The target is a segment of ferredoxin-dependent glutamate synthase 1 from the Terrabacteria group: MAGERFAVRNSGATAVVEGVGDHGCEYMTGGRVAVLGKTGRNFAAGMSGGVAYVLDVDSDLYRNVNKQMVNIERISSKFDVNELKSMIEEHVACTNSEIGKEILEHFKEYLPKFKKIIPVDYERMLTTILQLEEQGMSSEQAKTEAFYALKGEK

The starting design is a 70-residue minibinder: MTLEEVKEEAKRRFEDVIPEVSIELKDGKVIIEAEYFMDIYIMRKQLRPLLSKDLALRLETRNRITIRRR

Backbone model:
Amino acid sequence: MAGERFAVRNSGATAVVEGVGDHGCEYMTGGRVAVLGKTGRNFAAGMSGGVAYVLDVDSDLYRNVNKQMVNIERISSKFDVNELKSMIEEHVACTNSEIGKEILEHFKEYLPKFKKIIPVDYERMLTTILQLEEQGMSSEQAKTEAFYALKGEK
Amino acid sequence: MTLEEVKEEAKRRFEDVIPEVSIELKDGKVIIEAEYFMDIYIMRKQLRPLLSKDLALRLETRNRITIRRR
């Protein structure tokens, strides 16, 4: 279990934890995180990129996030299902996690209890990247331009 | 590549992967809709390289992309 401020300012790493205190994923800019248990308050505060998957057994995660800053979605596409399962499999392989094994053994029952957290600003950045690419910009240039346009740092 | 071929390719790739995706050819456009933005983003990224440059791909909303001939 991670304490306060887990994954603060994560810029690209993948991590799995079995619970987290206050300020989990705060100011995260990239990467993927899975929380296989409870969060504290201010989860994903200021998060601007990346994705978090959170096991929300009690359906109360919404109380710990600012819904103006993030979208909370259910996990349904095979893209997300496969990613989440793979992350948990790696976690079990590395740590012999009891909760990870439980989730994998009963994955069909646990999957609907997971939520996906995506920052609103991240969606806007991705939208801008797509628009720039359609105008002929390379993916690398489009990513750079979209990042600075969203931040207003020109 | 014709718009009918675009529709069929999108169906082949995504109908079994993204629940409730809608892929239709209507009014001279292939219209693709899904519940979640990240699925739309992924579909757009996977489709663009397959399409000739005379086909425009637009993100109409966070839940809809369209493909039409320029």

The site on the target has two main parts. One runs from Glu73 and Arg74 through Ser76 and Ser77 into a helix bearing Lys78, Phe79 and Asp80. The other is a helical face presenting Glu123, Leu126, Thr127, Leu130, Glu133 and Glu134, with Lys116 and Ile118 on a nearby strand.

All structures and binding outcomes here are computed predictions, not laboratory observations. Each variant is compared with the parent sequence, the best design up to that point. Substitutions are always in the binder.

## Arg48 to Ile

Arg48, in the binder's second helix, forms a salt bridge with the target's Glu134. With Ile in its place, the variant underperforms by a wide margin in silico and has no reliably predicted binding position. Ile is short and uncharged, so the loss of the ion pair is a plausible cause.

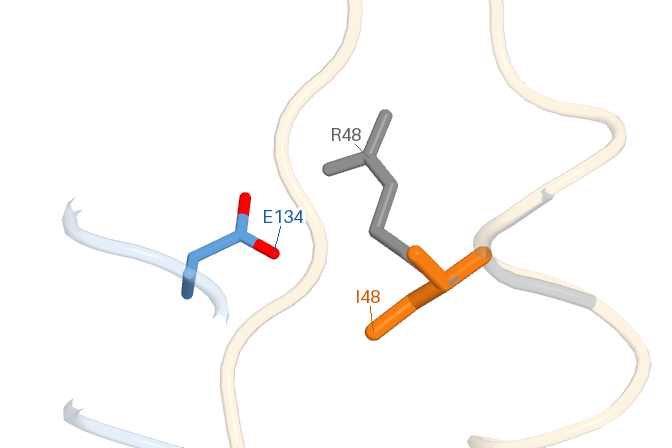
Arg48 to Ile, overlaid on the parent's pose beside Glu134, with the old side chain gray, the new one orange and target residues blue. Here and below, any dashes link polar atoms that lie close in one sampled model; the text counts only contacts that most of the models share.

## Leu55 to Glu

Leu55 lies in the binder's third strand and makes no consistent contact with the target. The Glu variant falls far short in silico, and its placement is uncertain. Interface contacts do not explain this, though Leu55 may support the binder's own fold.

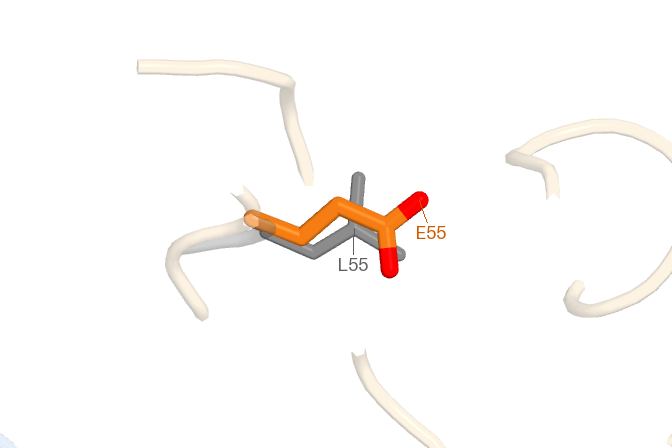
Leu55 to Glu, overlaid on the parent's pose, with no target residue near enough to draw.

## Glu35 to Phe and Arg44 to Leu

The binder's loop residue Glu35 pairs with the target's Arg74. Arg44, in the second helix, lies against Leu130 and forms salt bridges with Glu133 and Glu134. Replacing both gives a variant that badly underperforms in silico, without a dependable docking arrangement. Charge pairing is removed on both sides of the site, and either loss could be responsible.

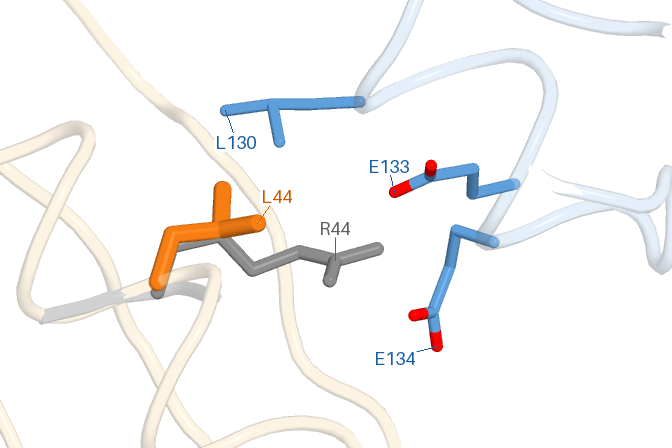
Arg44 to Leu, overlaid on the parent's pose near the target's Leu130, Glu133 and Glu134.

## Tyr36 to Leu

Tyr36, in the same binder loop, rests against the target's Glu73 and Arg74 and hydrogen bonds to the latter. Leu performs much worse in silico, leaving the complex poorly defined. This polar patch probably suits a flat ring with a hydroxyl group, and Leu offers neither.

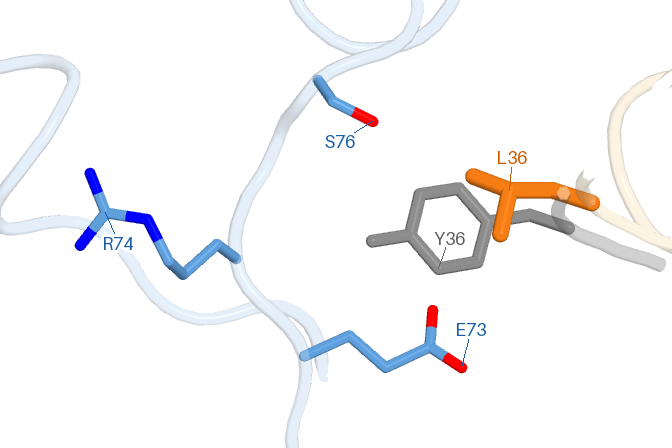
Tyr36 to Leu, with the target's Glu73, Arg74 and Ser76.

## Asp39 to Leu

Asp39, in the binder's second helix, hydrogen bonds to the target's Ser77 but sits close to the like-charged Asp80. In silico, the Leu variant underperforms severely, and no trustworthy pose emerges. Any relief from repulsion seems outweighed by putting a bulkier, nonpolar group into a polar setting.

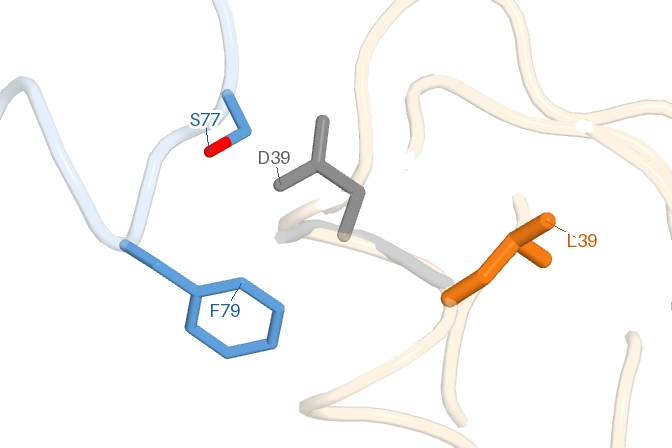
Asp39 to Leu, overlaid on the parent's pose near the target's Ser77 and Phe79.

## Val17 to Asp and Tyr41 to Leu

Val17, in the binder's first helix, touches the target's Lys78 and Phe79 and shares a backbone hydrogen bond with Lys78. Tyr41, in the second helix, covers Leu126 and Leu130. The double variant trails far behind in silico and cannot be placed with confidence. A charge beside Phe79 or thinner coverage of the leucines could each be at fault.

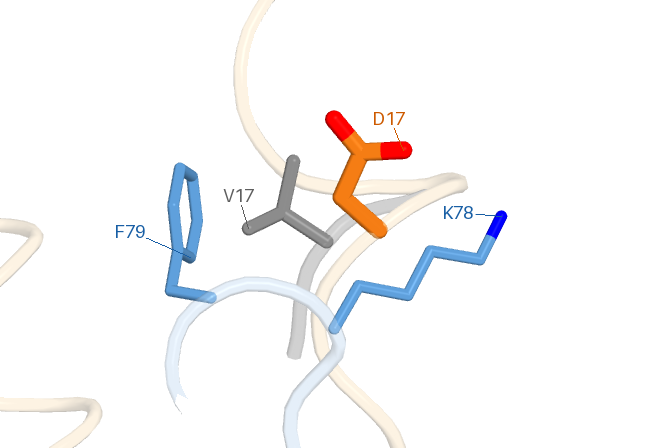
Val17 to Asp, with the target's Lys78 and Phe79.

## Val17 to Ala

Here Val17, the binder's contact with Lys78 and Phe79, changes alone. The Ala variant outperforms in silico and becomes the parent sequence. Ala17 keeps the backbone hydrogen bond and still touches both target residues, although the binder's Asp16 loses its backbone bond to Lys78. The contacts give no clear reason for the gain. Ala may help because it favors helices more than the branched Val does.

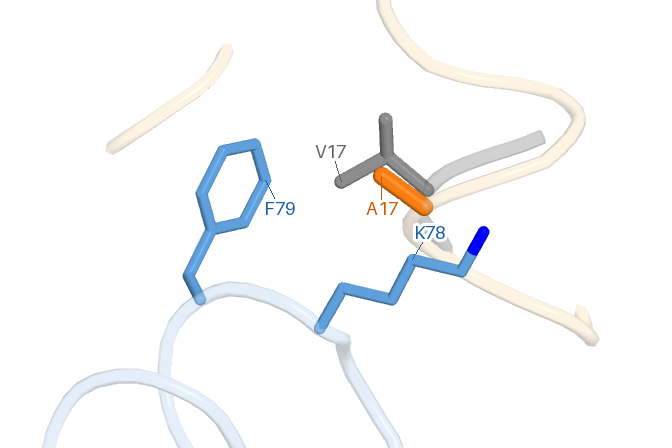
Val17 to Ala, with the target's Lys78 and Phe79.

## Asp16 to Gln and Glu20 to Lys

In the parent sequence, Asp16 of the first helix only grazes the target's Lys78, while the loop residue Glu20 forms a salt bridge with Arg74. Together, the substitutions underperform heavily in silico. Gln16 remains marginal, and Lys20 puts a positive charge beside Arg74. Elsewhere, the binder's Phe37 leaves Thr127, while Met38 gains contact with Lys116 and Lys45 with Leu130. Turning attraction into repulsion is the likeliest cause, though it is not tested alone.

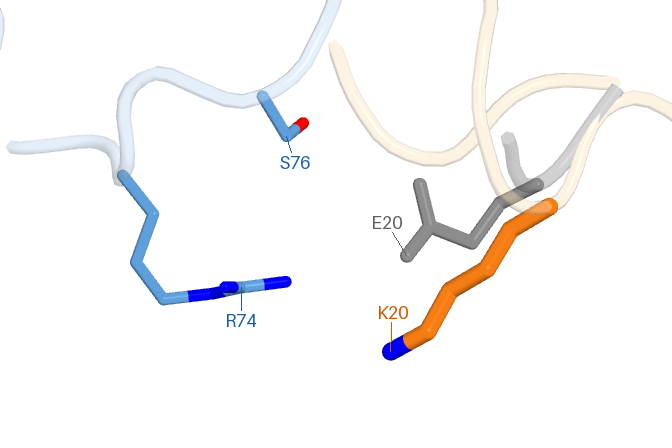
Glu20 to Lys, with the target's Arg74 and Ser76.

## Ile42 to Arg and Lys53 to Pro

Ile42, in the binder's second helix, leans on the target's Phe79, whereas Lys53 occupies a loop with no stable target contact. This pair outperforms the parent sequence in silico, and both substitutions are carried forward. Arg42 still touches Phe79 and adds a salt bridge to Asp80, while the binder's Asp39 loses its bond to Ser77. Arginine's hydrocarbon stem and charged tip suit an aromatic residue next to an acid. Pro53 makes no steady contact but may stiffen its loop, so the credit cannot be assigned to either.

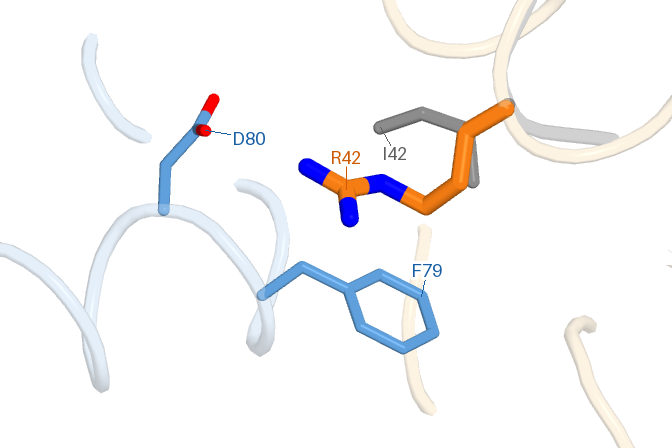
Ile42 to Arg, with the target's Phe79 and Asp80.

## Ala17 to Glu and Arg62 to Asn

Ala17 contacts the target's Lys78 and Phe79, and the binder's loop residue Arg62 pairs with Glu123. The variant does far worse in silico. Glu17 holds on to Lys78 but loses Phe79. Asn62 trades the salt bridge for a hydrogen bond to Thr127, and the binder's Phe37 gains contact with Leu130. Both losses may matter. Acids at position 17 have fared poorly, but only alongside another substitution.

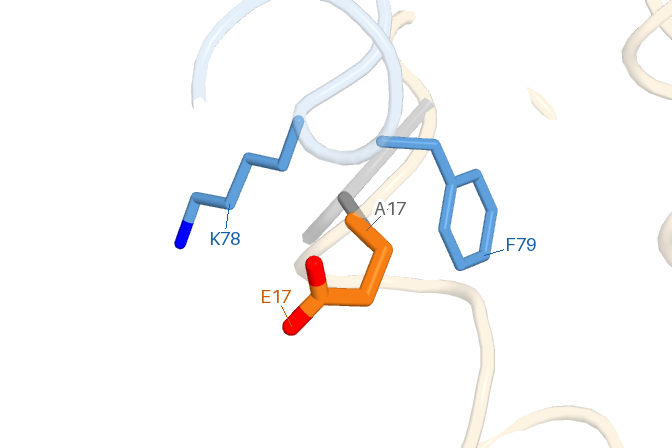
Ala17 to Glu, with the target's Lys78 and Phe79.

## Phe14 to Asn and Arg44 to Met

Phe14, in the binder's first helix, lies against the target's Phe79. Arg44 at this stage touches Leu130 and pairs with Glu133. Substantial underperformance follows in silico, with no well-defined binding mode. Asn lacks the aromatic ring and Met lacks the charge, but their effects cannot be separated.

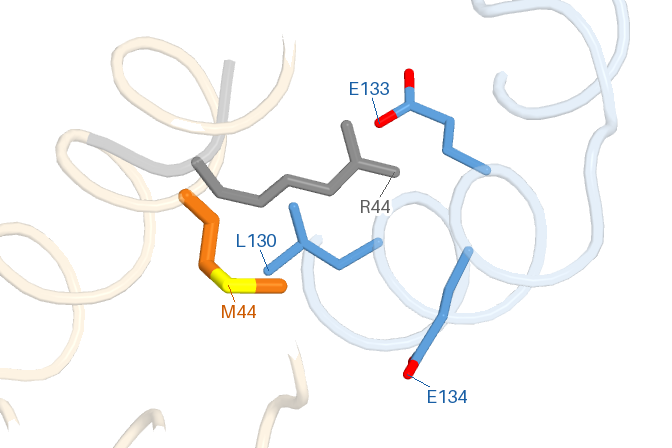
Arg44 to Met, with the target's Leu130, Glu133 and Glu134.

## Glu35 to Asp

This substitution shortens the binder's Glu35, a salt-bridge partner of the target's Arg74, by one methylene group. The variant underperforms sharply in silico. Asp35 makes no lasting target contact, and the neighboring Tyr36 loses its hydrogen bond to the Arg74 backbone, although Asp39 regains Ser77. The right charge is apparently insufficient without the reach to deliver it.

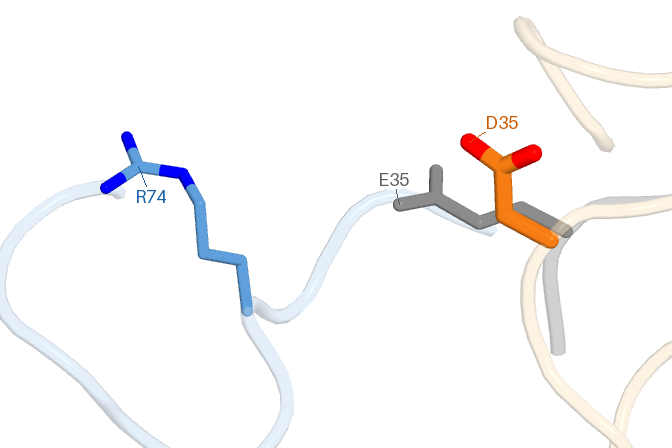
Glu35 to Asp, with the target's Arg74.

## Arg44 to His

Arg44, which touches the target's Leu130 and pairs with Glu133, now changes alone. His outperforms it in silico and joins the parent sequence. His44 lies against Leu130 and Glu134 and hydrogen bonds to Glu134. The binder's Asp39 recovers its bond to Ser77, and Lys45 gains contact with Leu130 as Leu59 loses it. A compact polar ring may suit this boundary between nonpolar and acidic surface. The Leu and Met tried here could not make such a side-chain bond, though neither was tested alone.

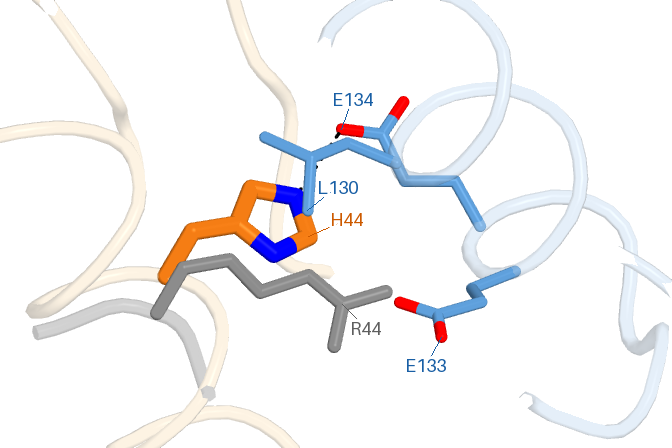
Arg44 to His, with the target's Leu130, Glu133 and Glu134.

## Tyr36 to His and Phe37 to His

The binder's Tyr36 touches Glu73 and hydrogen bonds to Arg74, including its backbone. Phe37, at the start of the second helix, rests on the target's Glu123, Leu126 and Thr127. In silico, the double His variant lags well behind. His36 keeps only Glu73, while His37 retains Glu123 and gains a hydrogen bond to Thr127 but loses Leu126. The binder's Pro19 also leaves Ser76, and Leu59 returns to Leu130. The smaller rings probably give up more than the new bond repays.

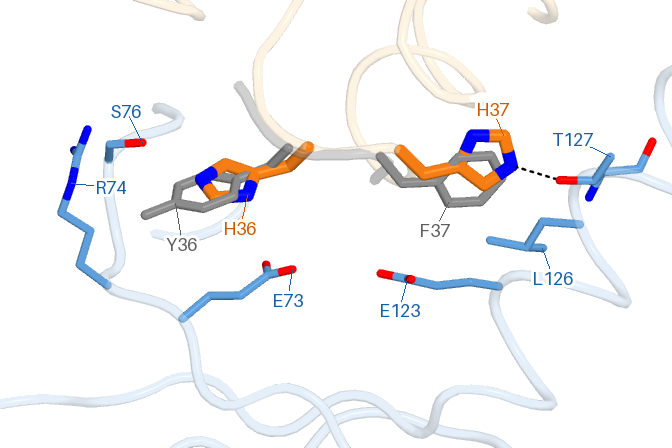
Tyr36 to His and Phe37 to His, with the target's Glu73, Arg74, Ser76, Glu123, Leu126 and Thr127.

## Phe14 to Glu

Phe14, the binder's aromatic partner for the target's Phe79, is the only residue changed. Glu underperforms by a large margin in silico. It finds no steady contact, and the binder's Ala17 loses both Lys78 and Phe79, including the backbone hydrogen bond. Phe14 therefore seems to anchor this end of the first helix, which fits the earlier Asn result.

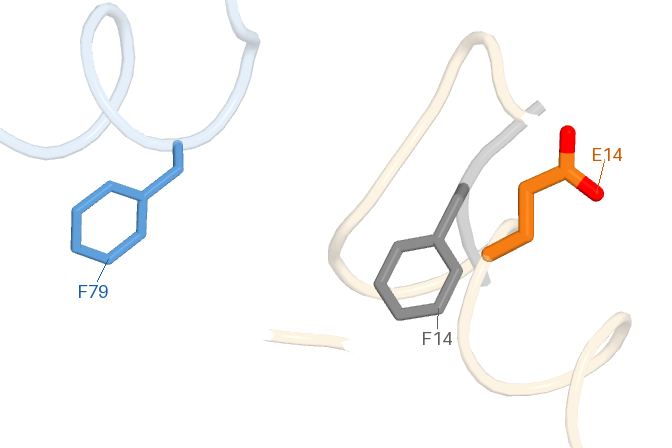
Phe14 to Glu, with the target's Phe79.

## Met38 to Ile and Leu59 to Glu

Met38, in the binder's second helix, reaches the target's Ile118 and Leu126. Leu59, in the third strand, touches Thr127 and makes a backbone hydrogen bond with Glu134. The variant is much weaker in silico, and its pose is unresolved. Branched Ile may fit less well than flexible Met, and Glu59 would bring negative charge to an acidic helix. Either could explain the result.

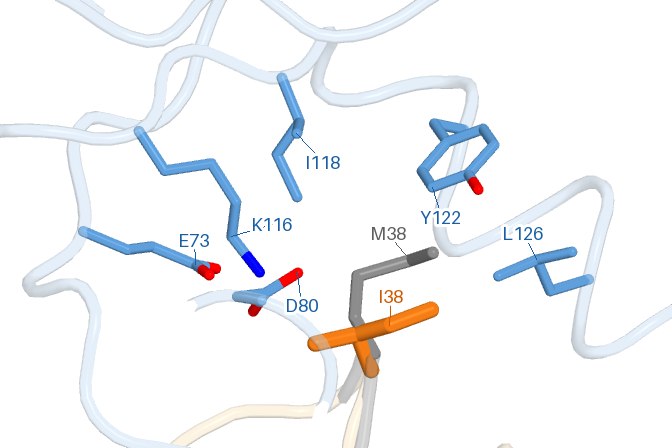
Met38 to Ile, with the target's Glu73, Asp80, Lys116, Ile118, Tyr122 and Leu126.

## Phe37 to Asp

The binder's Phe37 spans the target's Glu123, Leu126 and Thr127. With Asp there, the variant underperforms greatly in silico and yields no credible placement. Asp removes the nonpolar cover from Leu126 and would set an acid near Glu123. Together with the His variant, this suggests a need for a large hydrophobic side chain.

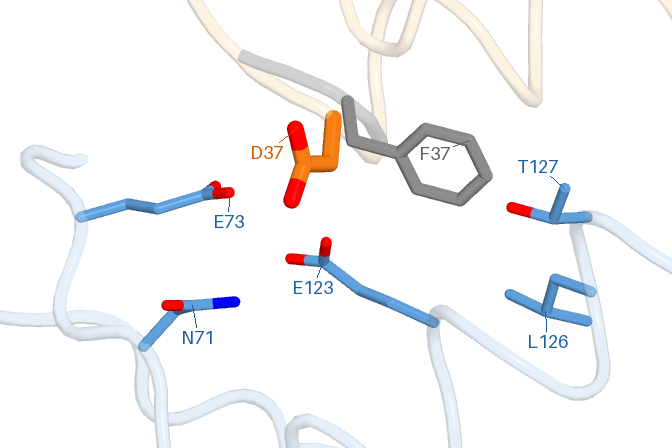
Phe37 to Asp, overlaid on the parent's pose near the target's Asn71, Glu73, Glu123, Leu126 and Thr127.

## The resulting design

The best design overall combines Val17 to Ala, Ile42 to Arg, Arg44 to His and Lys53 to Pro. It far outperforms the starting design in silico, and its interface is predicted with confidence.

Its sequence is: MTLEEVKEEAKRRFEDAIPEVSIELKDGKVIIEAEYFMDIYRMHKQLRPLLSPDLALRLETRNRITIRRR

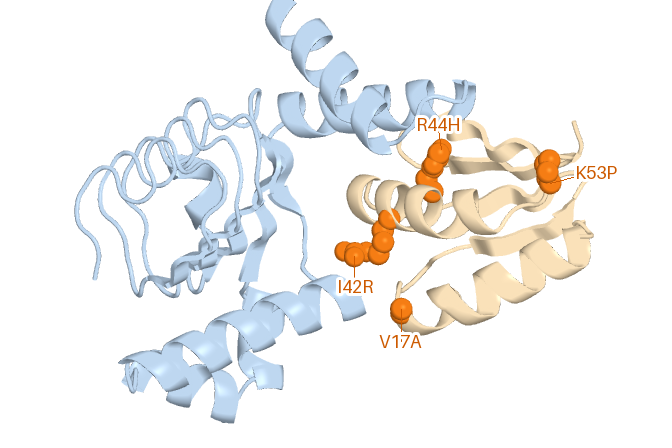
The final complex, with the target pale blue, the binder pale orange and side chains that differ from the start as orange spheres.

## What the target favors

The predictions favor nonpolar cover on two patches of the target. Phe79 is met by the binder's aromatic Phe14, small Ala17, Ile18 and the stem of Arg42. The face around Leu126 and Leu130 takes Phe37, Met38 and Tyr41, with Leu59 at Thr127. Within this group, single substitutions support the choices at positions 14, 17 and 37.

Around these patches, the models favor polar groups with suitable charge and reach. The target's Arg74 is served by the full length of Glu35 and by the ring and hydroxyl of Tyr36, while Ser77 takes the small, polar Asp39. The target's acids pair with basic or hydrogen-bonding side chains: Asp80 with Arg42, Glu123 with Arg62, Glu133 with Lys45 and Arg48, and Glu134 with His44.

The predictions disfavor acids in place of Phe14 or Phe37, a shorter acid at position 35, aliphatic replacements for Tyr36, Asp39 or Arg48, and probably a positive charge facing Arg74. They also warn against charging Leu55, even though it has no steady contact with the target.